The target, a LuxR-type helix-turn-helix domain protein from Nocardioidaceae: MVDSGRTPAAAGGWDPSADDVRILQLLSEGHTTDVIARRVGLSERTVRRRLRTIADEIGVDSTIEAVVYAVRARLI

The starting binder, an antibody Fv: VH: QVQLVQSGAEVKKPGSSVKVSCKASGYNVRHQDMEWVRQAPGQGLEWMGIIESMFDYIDYNQRFKGRVTITADESTSTAYMELSSLRSEDTAVYYCARELYYGGGNYPLWGQGTLVTVSS VL: DIVMTQTPLSLSVTPGQPASISCRSSQSLLASKGNNFLHWYLQKPGQSPQLLIYEASNRASGVPDRFSGSGSGTDFTLKISRVEAEDVGVYYCMQYADTPLTFGQGTKLEIK

The two are predicted to dock like this:
Amino acid sequence: MVDSGRTPAAAGGWDPSADDVRILQLLSEGHTTDVIARRVGLSERTVRRRLRTIADEIGVDSTIEAVVYAVRARLI
Amino acid sequence: QVQLVQSGAEVKKPGSSVKVSCKASGYNVRHQDMEWVRQAPGQGLEWMGIIESMFDYIDYNQRFKGRVTITADESTSTAYMELSSLRSEDTAVYYCARELYYGGGNYPLWGQGTLVTVSS
Amino acid sequence: DIVMTQTPLSLSVTPGQPASISCRSSQSLLASKGNNFLHWYLQKPGQSPQLLIYEASNRASGVPDRFSGSGSGTDFTLKISRVEAEDVGVYYCMQYADTPLTFGQGTKLEIK
Repeated sequence: MVDSGRTPAAAGGWDPSADDVRILQLLSEGHTTDVIARRVGLSERTVRRRLRTIADEIGVDSTIEAVVYAVRARLI
Repeated sequence: QVQLVQSGAEVKKPGSSVKVSCKASGYNVRHQDMEWVRQAPGQGLEWMGIIESMFDYIDYNQRFKGRVTITADESTSTAYMELSSLRSEDTAVYYCARELYYGGGNYPLWGQGTLVTVSS
Repeated sequence: DIVMTQTPLSLSVTPGQPASISCRSSQSLLASKGNNFLHWYLQKPGQSPQLLIYEASNRASGVPDRFSGSGSGTDFTLKISRVEAEDVGVYYCMQYADTPLTFGQGTKLEIK
């Protein structure tokens, strides 16, 4: 779910797509990348590619760090 | 600067195994993803597989029929490739590399190569 | 597996003359966003491969502008507008659209 109370995009710098937010939400609920892929209608490789891109964009080294970042930014 | 430094050359007999190491060093080694590519003398490049530590995921080129095992040790920033049941045609330079599989936003980085010679 | 076919397999070129290398894939490398999952590498004698062109058409940092890449889908071309002595080595195209990653056979460029 996109946090409608988020600071304007210029302040945060990172503006994830709706698919990226859904992937992070499902990951935060403990789902594996294969389950996430089925639920969002993407290949598992595409889900991994998106998560790697997210991690690179926000400067973290793991999916759990990406989830923590998204929670703290109120995106999920 | 990020560098990939591989273990030294090896001479092996047919039927044995070899394990090549690849240490990533430098600043901002963000993900412990590592790919392996080999090149037989005078021949082209052949991708062997990848380990993606972020996802606990490994993918192998099936051409090697389960003879390749790729692992990583995050505490030492070192990846390993082990090739078993060696044959003379496995004589090659073995490279570790990063950013081949994802491409796009980051430039590929290659190790210096490790010559493995298989002879009786 | 996606098969990558390079032609020619060798080139002998007089310095200052152009060179052209073709790479064809057995499947489209074109993504829905319009980029192509193809890189060109140069492997100079005794060295690891070095990136020349990424995503079919973009020069890597530090690569001279005499190198250019073009093409889309299944047909790709690397051109060198004026070959220099430092350009000798083996040129490879590589696809990263699917695993296993696959390379062309290589094109050896020599100065005659």

The site centred on an arginine-rich helix carrying Arg45, Arg48, Arg49 and Arg52, followed by a stretch containing the acidic Asp56 and Asp61. Arginine offers both a positive charge and a long side chain that rings can lie against. Binder residues are labelled heavy or light here, and unlabelled residues belong to the target. Numbering is sequential along each chain and follows no antibody scheme. All structures and outcomes are computed predictions, plausible but untested by experiment.

## Mutant 1: both CDR3 loops

Heavy p.Glu99Thr removed the acid paired with Arg52. Light p.Tyr96Phe altered a ring that grazed Arg45 and Arg49, and light p.Ala97Lys a residue whose backbone hydrogen-bonded to Arg45. Predicted affinity was far lower, so the starting design remained the baseline, the best design so far. No reliable pose emerged, but removing an acid and adding a lysine probably suited these arginines poorly.

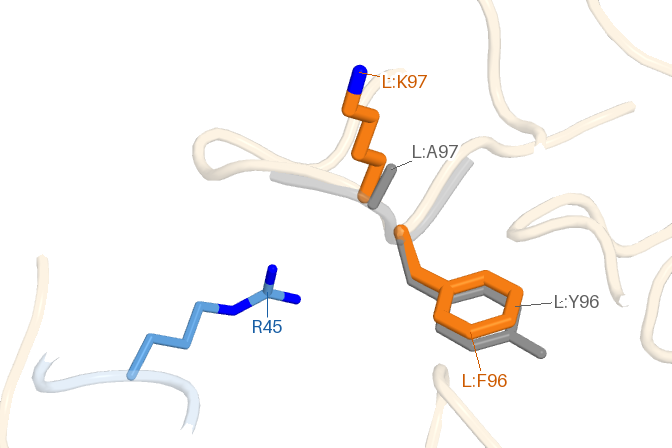
Light p.Tyr96Phe and p.Ala97Lys are laid onto the baseline pose near Arg45, with old side chains gray, new ones orange and target residues blue. These views use one predicted model apiece and draw its polar contacts as dashes; the text counts only contacts that most of the models share.

## Mutant 2: three aromatic positions

Heavy p.Phe55Tyr added a hydroxyl to the ring lying against Arg48, Leu51 and Thr63. Heavy p.Tyr57Arg and light p.Phe37Arg replaced rings resting on Arg48 and Arg49, respectively. The mutant underperformed the baseline in silico. Its placement was uncertain, though repulsion between the new arginines and the target's is a plausible cause.

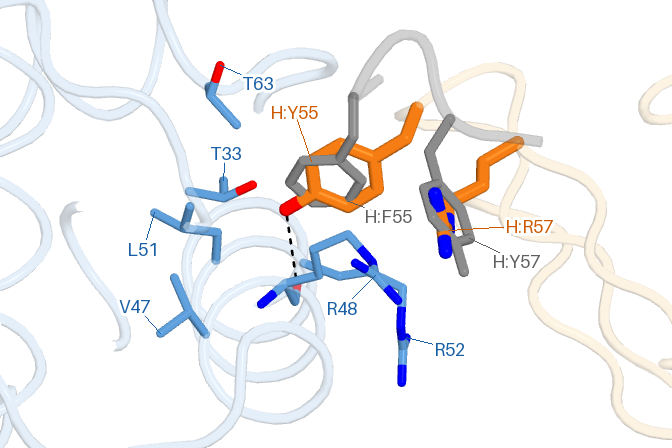
Heavy p.Phe55Tyr and p.Tyr57Arg are shown with Arg48, Leu51, Arg52 and Thr63.

## Mutant 3: CDR-H2 and CDR-L1

Heavy p.Met54Ser shortened a side chain touching Arg52, Ser62 and Thr63, while heavy p.Tyr57Ile and light p.Phe37Asp replaced the rings on Arg48 and Arg49. Computed binding went down. The new contacts could not be assigned, but the added acid may have failed to make up for lost packing.

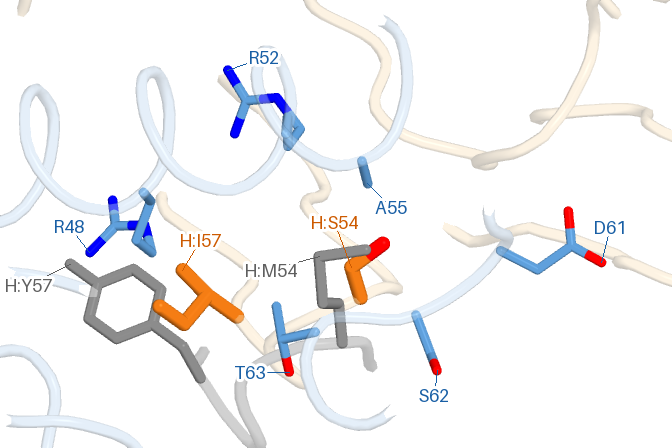
Heavy p.Met54Ser and p.Tyr57Ile appear with Arg48, Arg52, Ser62 and Thr63.

## Mutant 4: CDR-H1 and CDR-H2

Heavy p.Arg30Lys changed a residue lying along Gly59, Val60 and Asp61. Heavy p.Glu52Ser removed the acid paired with Arg48, and heavy p.Phe55Tyr again altered the ring beside Leu51. The predicted effect was strongly negative. With no dependable pose, the missing salt bridge is only a suspect, as is the added hydroxyl.

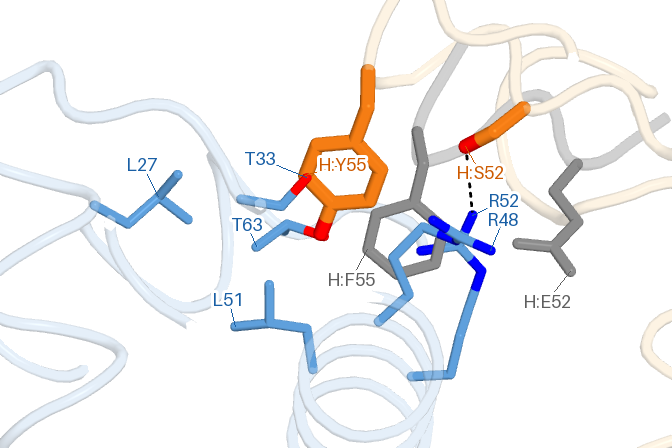
Heavy p.Phe55Tyr and p.Glu52Ser are drawn with Arg48, Leu51, Arg52 and Thr63.

## Mutant 5: heavy-chain rings

Heavy p.Phe55Ile replaced the ring against Arg48, Leu51 and Thr63, heavy p.Tyr101Trp enlarged the one on Arg45, and heavy p.Tyr102Phe took the hydroxyl from the one on Arg49. This combination was predicted to bind far worse. Its geometry was unresolved, leaving a poorer shape fit as a guess.

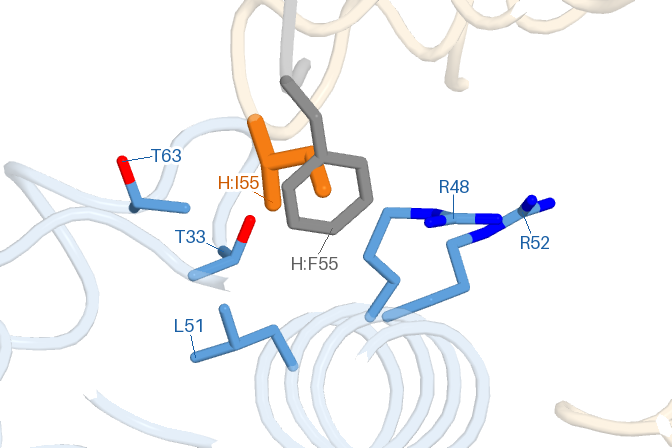
Heavy p.Phe55Ile is shown with Arg48, Leu51, Arg52 and Thr63.

## Mutant 6: CDR-H2 and CDR-H3

Heavy p.Met54Tyr put a ring where methionine met Arg52, Ser62 and Thr63. Heavy p.Tyr102Asp replaced the ring on Arg49, and heavy p.Asn106His a residue that brushed Asp56. Computed binding dropped sharply. No trustworthy pose was found, but crowding at heavy position 54 or lost packing on Arg49 could have contributed.

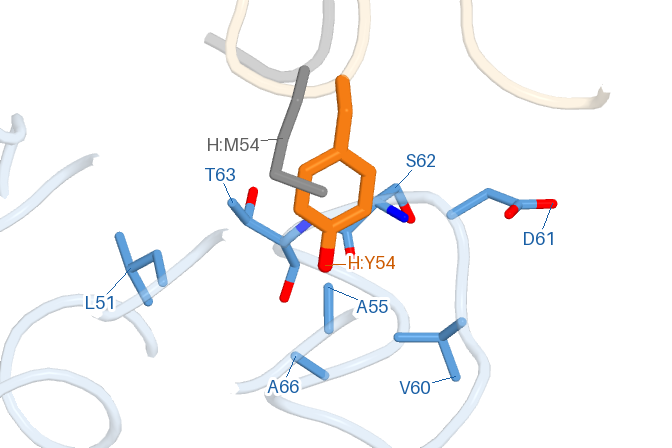
Heavy p.Met54Tyr is laid onto the baseline pose with Leu51, Ala55, Ser62 and Thr63.

## Mutant 7: CDR-H1 and CDR-L3

Heavy p.Gln32Ala and light p.Thr99Asn changed residues with no consistent target contact, and light p.Tyr96Ser removed the ring grazing Arg45 and Arg49. Predicted affinity was higher, and all three mutations entered the baseline.

The binder shifted on the target. Light Asn99 hydrogen-bonded to Arg45, light Ser96 skimmed Ser43 and Arg45, and heavy Ala32 just reached Arg52. Heavy Arg30 and heavy His31 gained hydrogen bonds to the backbones of Asp61 and Val60, respectively, although some packing on Val60, Arg52 and Thr63 was lost. The smaller side chains may have let the binder settle into these bonds, but no single mutation can be credited.

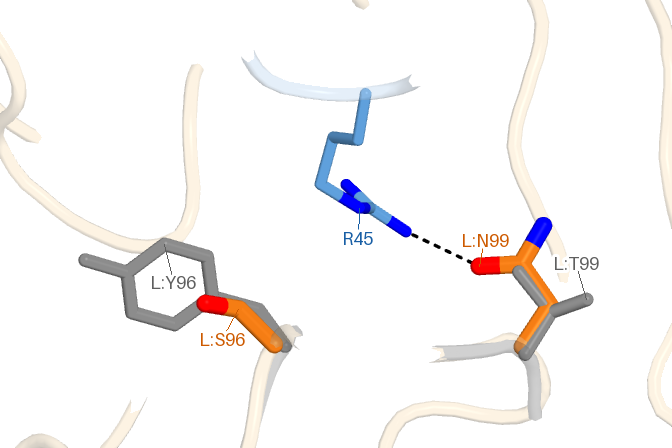
Light p.Tyr96Ser and p.Thr99Asn appear near Arg45, with the old binder laid onto the new pose.

## Mutant 8: three separate loops

Heavy p.Tyr57Gly removed the ring on Arg48, and heavy p.Gly103Ala changed a residue grazing Arg49 and Arg50. Light p.Lys33Val replaced a lysine that paired with Asp19 and lay against Gly41 and Leu42. In silico, the mutant greatly underperformed the new baseline. Heavy Gly57 lost contact and light Val33 kept only Gly41. These losses probably outweighed the gains, which included a backbone hydrogen bond from heavy Ala103 to Arg50.

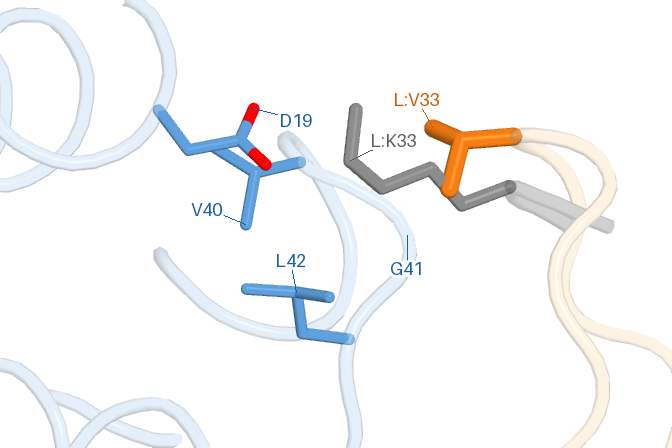
Light p.Lys33Val is shown with Asp19, Val40, Gly41 and Leu42.

## Mutant 9: CDR-H1 and CDR-H3

Heavy p.Arg30Asn replaced the arginine bonded to the Asp61 backbone. Heavy p.Ala32Leu enlarged a residue grazing Arg52, and heavy p.Gly105Asp one grazing Arg50 and Thr53. The predicted effect was negative. Heavy Asn30 only brushed Asp56, heavy Leu32 made no lasting contact, and heavy Asp105 sat near Glu57. That repulsion, together with lost hydrogen bonds to Val60 and Asp61, likely contributed.

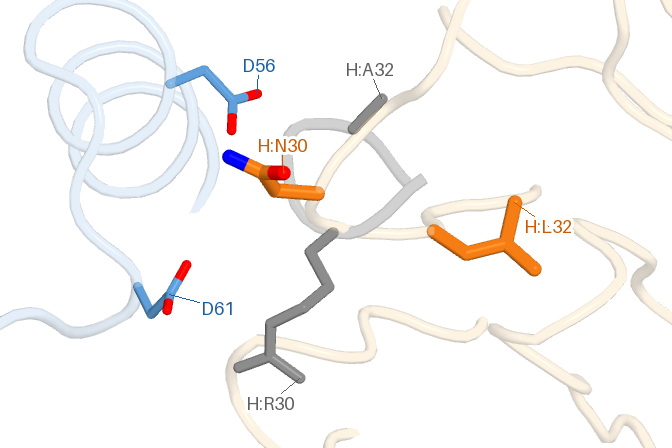
Heavy p.Arg30Asn and p.Ala32Leu appear with Asp56 and Asp61, with the old binder laid onto the new pose.

## Mutant 10: CDR-H1 and the light chain

Heavy p.Asp33Asn neutralized an acid that had paired with Arg52 at the start and now paired with Arg45. Light p.Asn35Lys changed a residue skimming Gly41 and Leu42, and light p.Ala60Phe one without a regular partner. Predicted affinity was much lower. The pose moved, heavy Asn33 rested on Arg52, and neither new light-chain residue engaged the target. Losing the salt bridge is the simplest explanation.

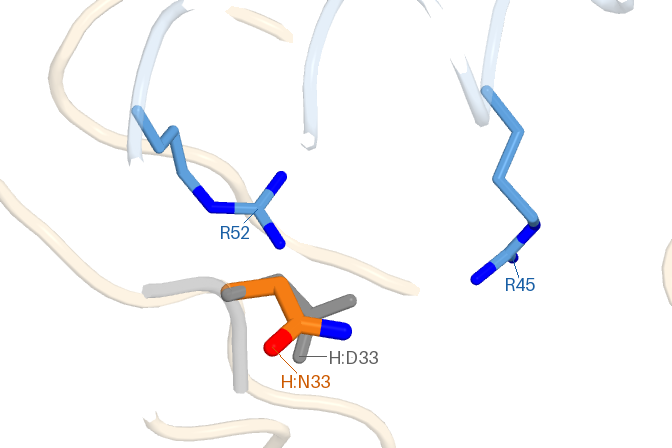
Heavy p.Asp33Asn is drawn with Arg45 and Arg52.

## Mutant 11: around Arg45

Heavy p.Asp33Gly removed the same acid. Heavy p.Tyr101Leu replaced a residue that lay on Arg45 and hydrogen-bonded to Thr46 and, through its backbone, Arg49. Light p.Ala97Ile enlarged a residue grazing Ser43. The mutant was predicted to bind worse. Heavy Gly33 only brushed Arg52, heavy Leu101 kept the packing without the hydrogen bonds, and light Ile97 still grazed Ser43. The cost probably lay in the missing polar contacts.

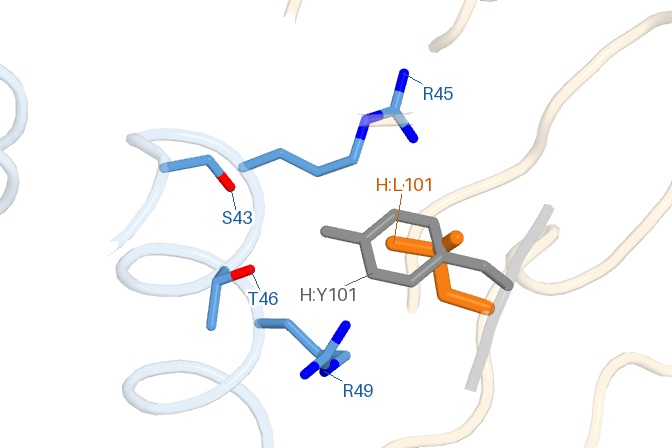
Heavy p.Tyr101Leu is shown with Ser43, Arg45, Thr46 and Arg49.

## Mutant 12: along the arginine helix

Heavy p.Ala32Asp put an acid where alanine grazed Arg52, heavy p.Glu52Asp shortened the acid bridging Arg48 and Arg52, and light p.Asn99Gln lengthened the amide bonded to Arg45. Computed binding fell steeply. Yet heavy Asp32 paired with Arg52, heavy Asp52 kept its bridges, and light Gln99 kept its bond. The contacts explain this only partly: heavy position 52 stopped packing against Arg48, heavy His31 lost its hold on Asp56, and heavy Arg30 no longer lay against Asp61.

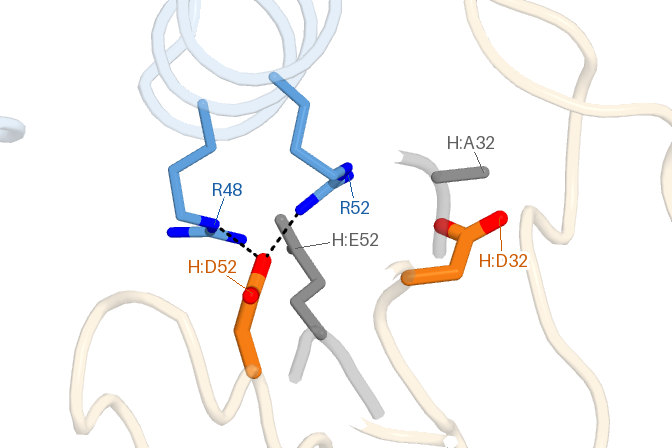
Heavy p.Glu52Asp and p.Ala32Asp appear with Arg48 and Arg52.

## Mutant 13: CDR-H3 and CDR-L1

Heavy p.Glu99Ser removed the acid bridging Arg49 and Arg52, heavy p.Tyr102Leu replaced a ring now only brushing Arg49, and light p.Lys33Gly removed the partner of Asp19. The predicted effect was large and negative. No pose was convincing, but the result fits mutants 1 and 8, each of which gave up one of these charges.

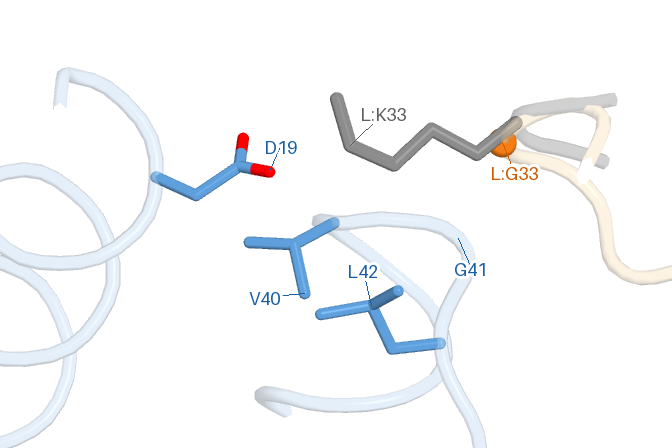
Light p.Lys33Gly is laid onto the baseline pose with Asp19, Val40, Gly41 and Leu42.

## Mutant 14: the flanks of the site

Heavy p.Asn28Arg replaced an amide hydrogen-bonded to Asp61. Heavy p.Gly105Ser changed the residue grazing Arg50 and Thr53, and light p.Phe37Gln a ring now resting on Leu42 and Ser43. This mutant outperformed the baseline in silico and replaced it.

Heavy Arg28 formed a salt bridge with Asp61, heavy Ser105 kept the same faint contacts, and light Gln37 only skimmed Ser43. Heavy His31 and heavy Met54 lost contacts with Asp61. The new charge pair may have outweighed these losses, although it was never tested alone.

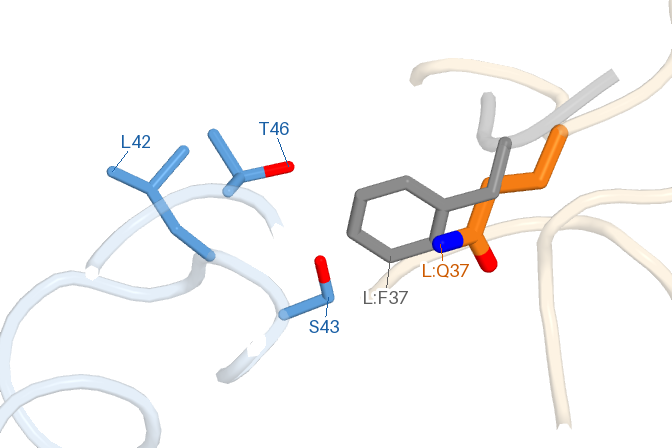
Light p.Phe37Gln is drawn with Leu42, Ser43 and Thr46.

## Mutant 15: larger side chains

Heavy p.His31Tyr replaced a residue lying on Ala55 and Asp56 and hydrogen-bonded to Asp56 and the Val60 backbone. Heavy p.Gly104Gln changed a residue brushing Arg50, and light p.Asn99Tyr the amide bonded to Arg45. Predicted affinity was lower.

In a shifted pose, heavy Tyr31 traded the Asp56 bond for a backbone bond to Arg52, and heavy Gln104 found no partner. Light Tyr99 kept its bond and also lay against Arg45, perhaps displacing heavy Tyr101 and light Leu101, which lost their packing there. Heavy Glu99 also lost its bridge to Arg52.

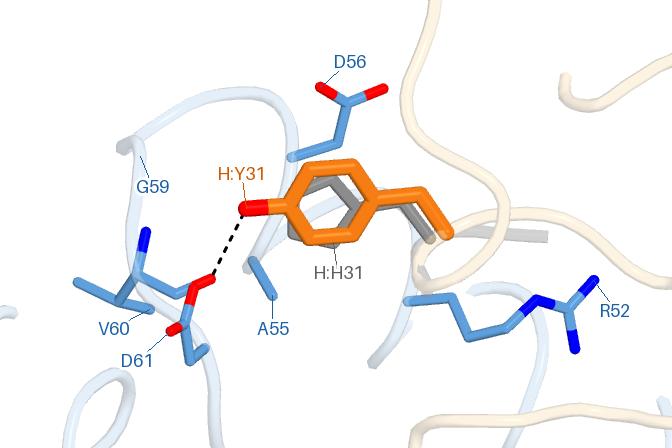
Heavy p.His31Tyr is shown with Arg52, Ala55, Asp56 and Val60.

## What the target wants

Mutant 14 was the best design. It carried heavy p.Asn28Arg, p.Gln32Ala and p.Gly105Ser, with light p.Phe37Gln, p.Tyr96Ser and p.Thr99Asn. It was predicted to bind far better than the start, with moderate confidence in the modelled interface.

Its sequence: VH: QVQLVQSGAEVKKPGSSVKVSCKASGYRVRHADMEWVRQAPGQGLEWMGIIESMFDYIDYNQRFKGRVTITADESTSTAYMELSSLRSEDTAVYYCARELYYGGSNYPLWGQGTLVTVSS VL: DIVMTQTPLSLSVTPGQPASISCRSSQSLLASKGNNQLHWYLQKPGQSPQLLIYEASNRASGVPDRFSGSGSGTDFTLKISRVEAEDVGVYYCMQSADNPLTFGQGTKLEIK

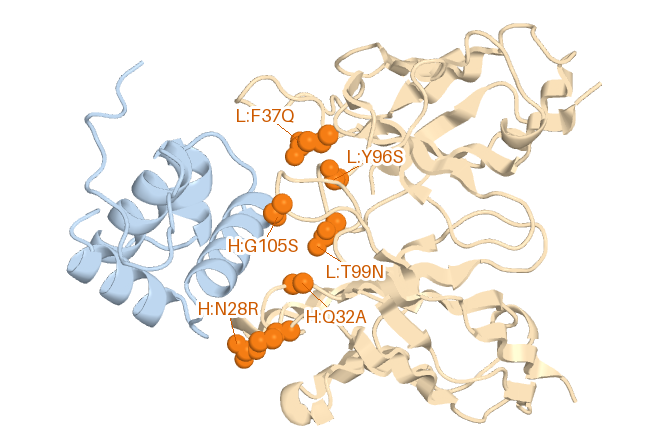
The final complex is shown with the target pale blue, the binder pale orange and side chains that differ from the start as orange spheres.

Because mutations always came in groups, each positional preference is an inference. The predictions favor acids facing the arginine helix: heavy Asp33 and Glu35 for Arg45, heavy Glu52 for Arg48 and Arg52, and heavy Glu99 for Arg49 and Arg52. Around these they favor aromatic or hydrophobic packing from heavy Met54, Phe55, Tyr57 and Tyr101, a hydrogen-bonding amide at light position 99, and small residues at heavy 32 and light 96.

On the flanks they favor bases, with heavy Arg28 and Arg30 at the target's Asp61 and light Lys33 at its Asp19, while heavy His31 holds Asp56 and Val60. They argue against removing the central acids, stripping the CDR-H2 rings or placing like charges together. Even an added salt bridge did not raise predicted affinity when neighbouring packing and hydrogen bonds to Asp56 were lost.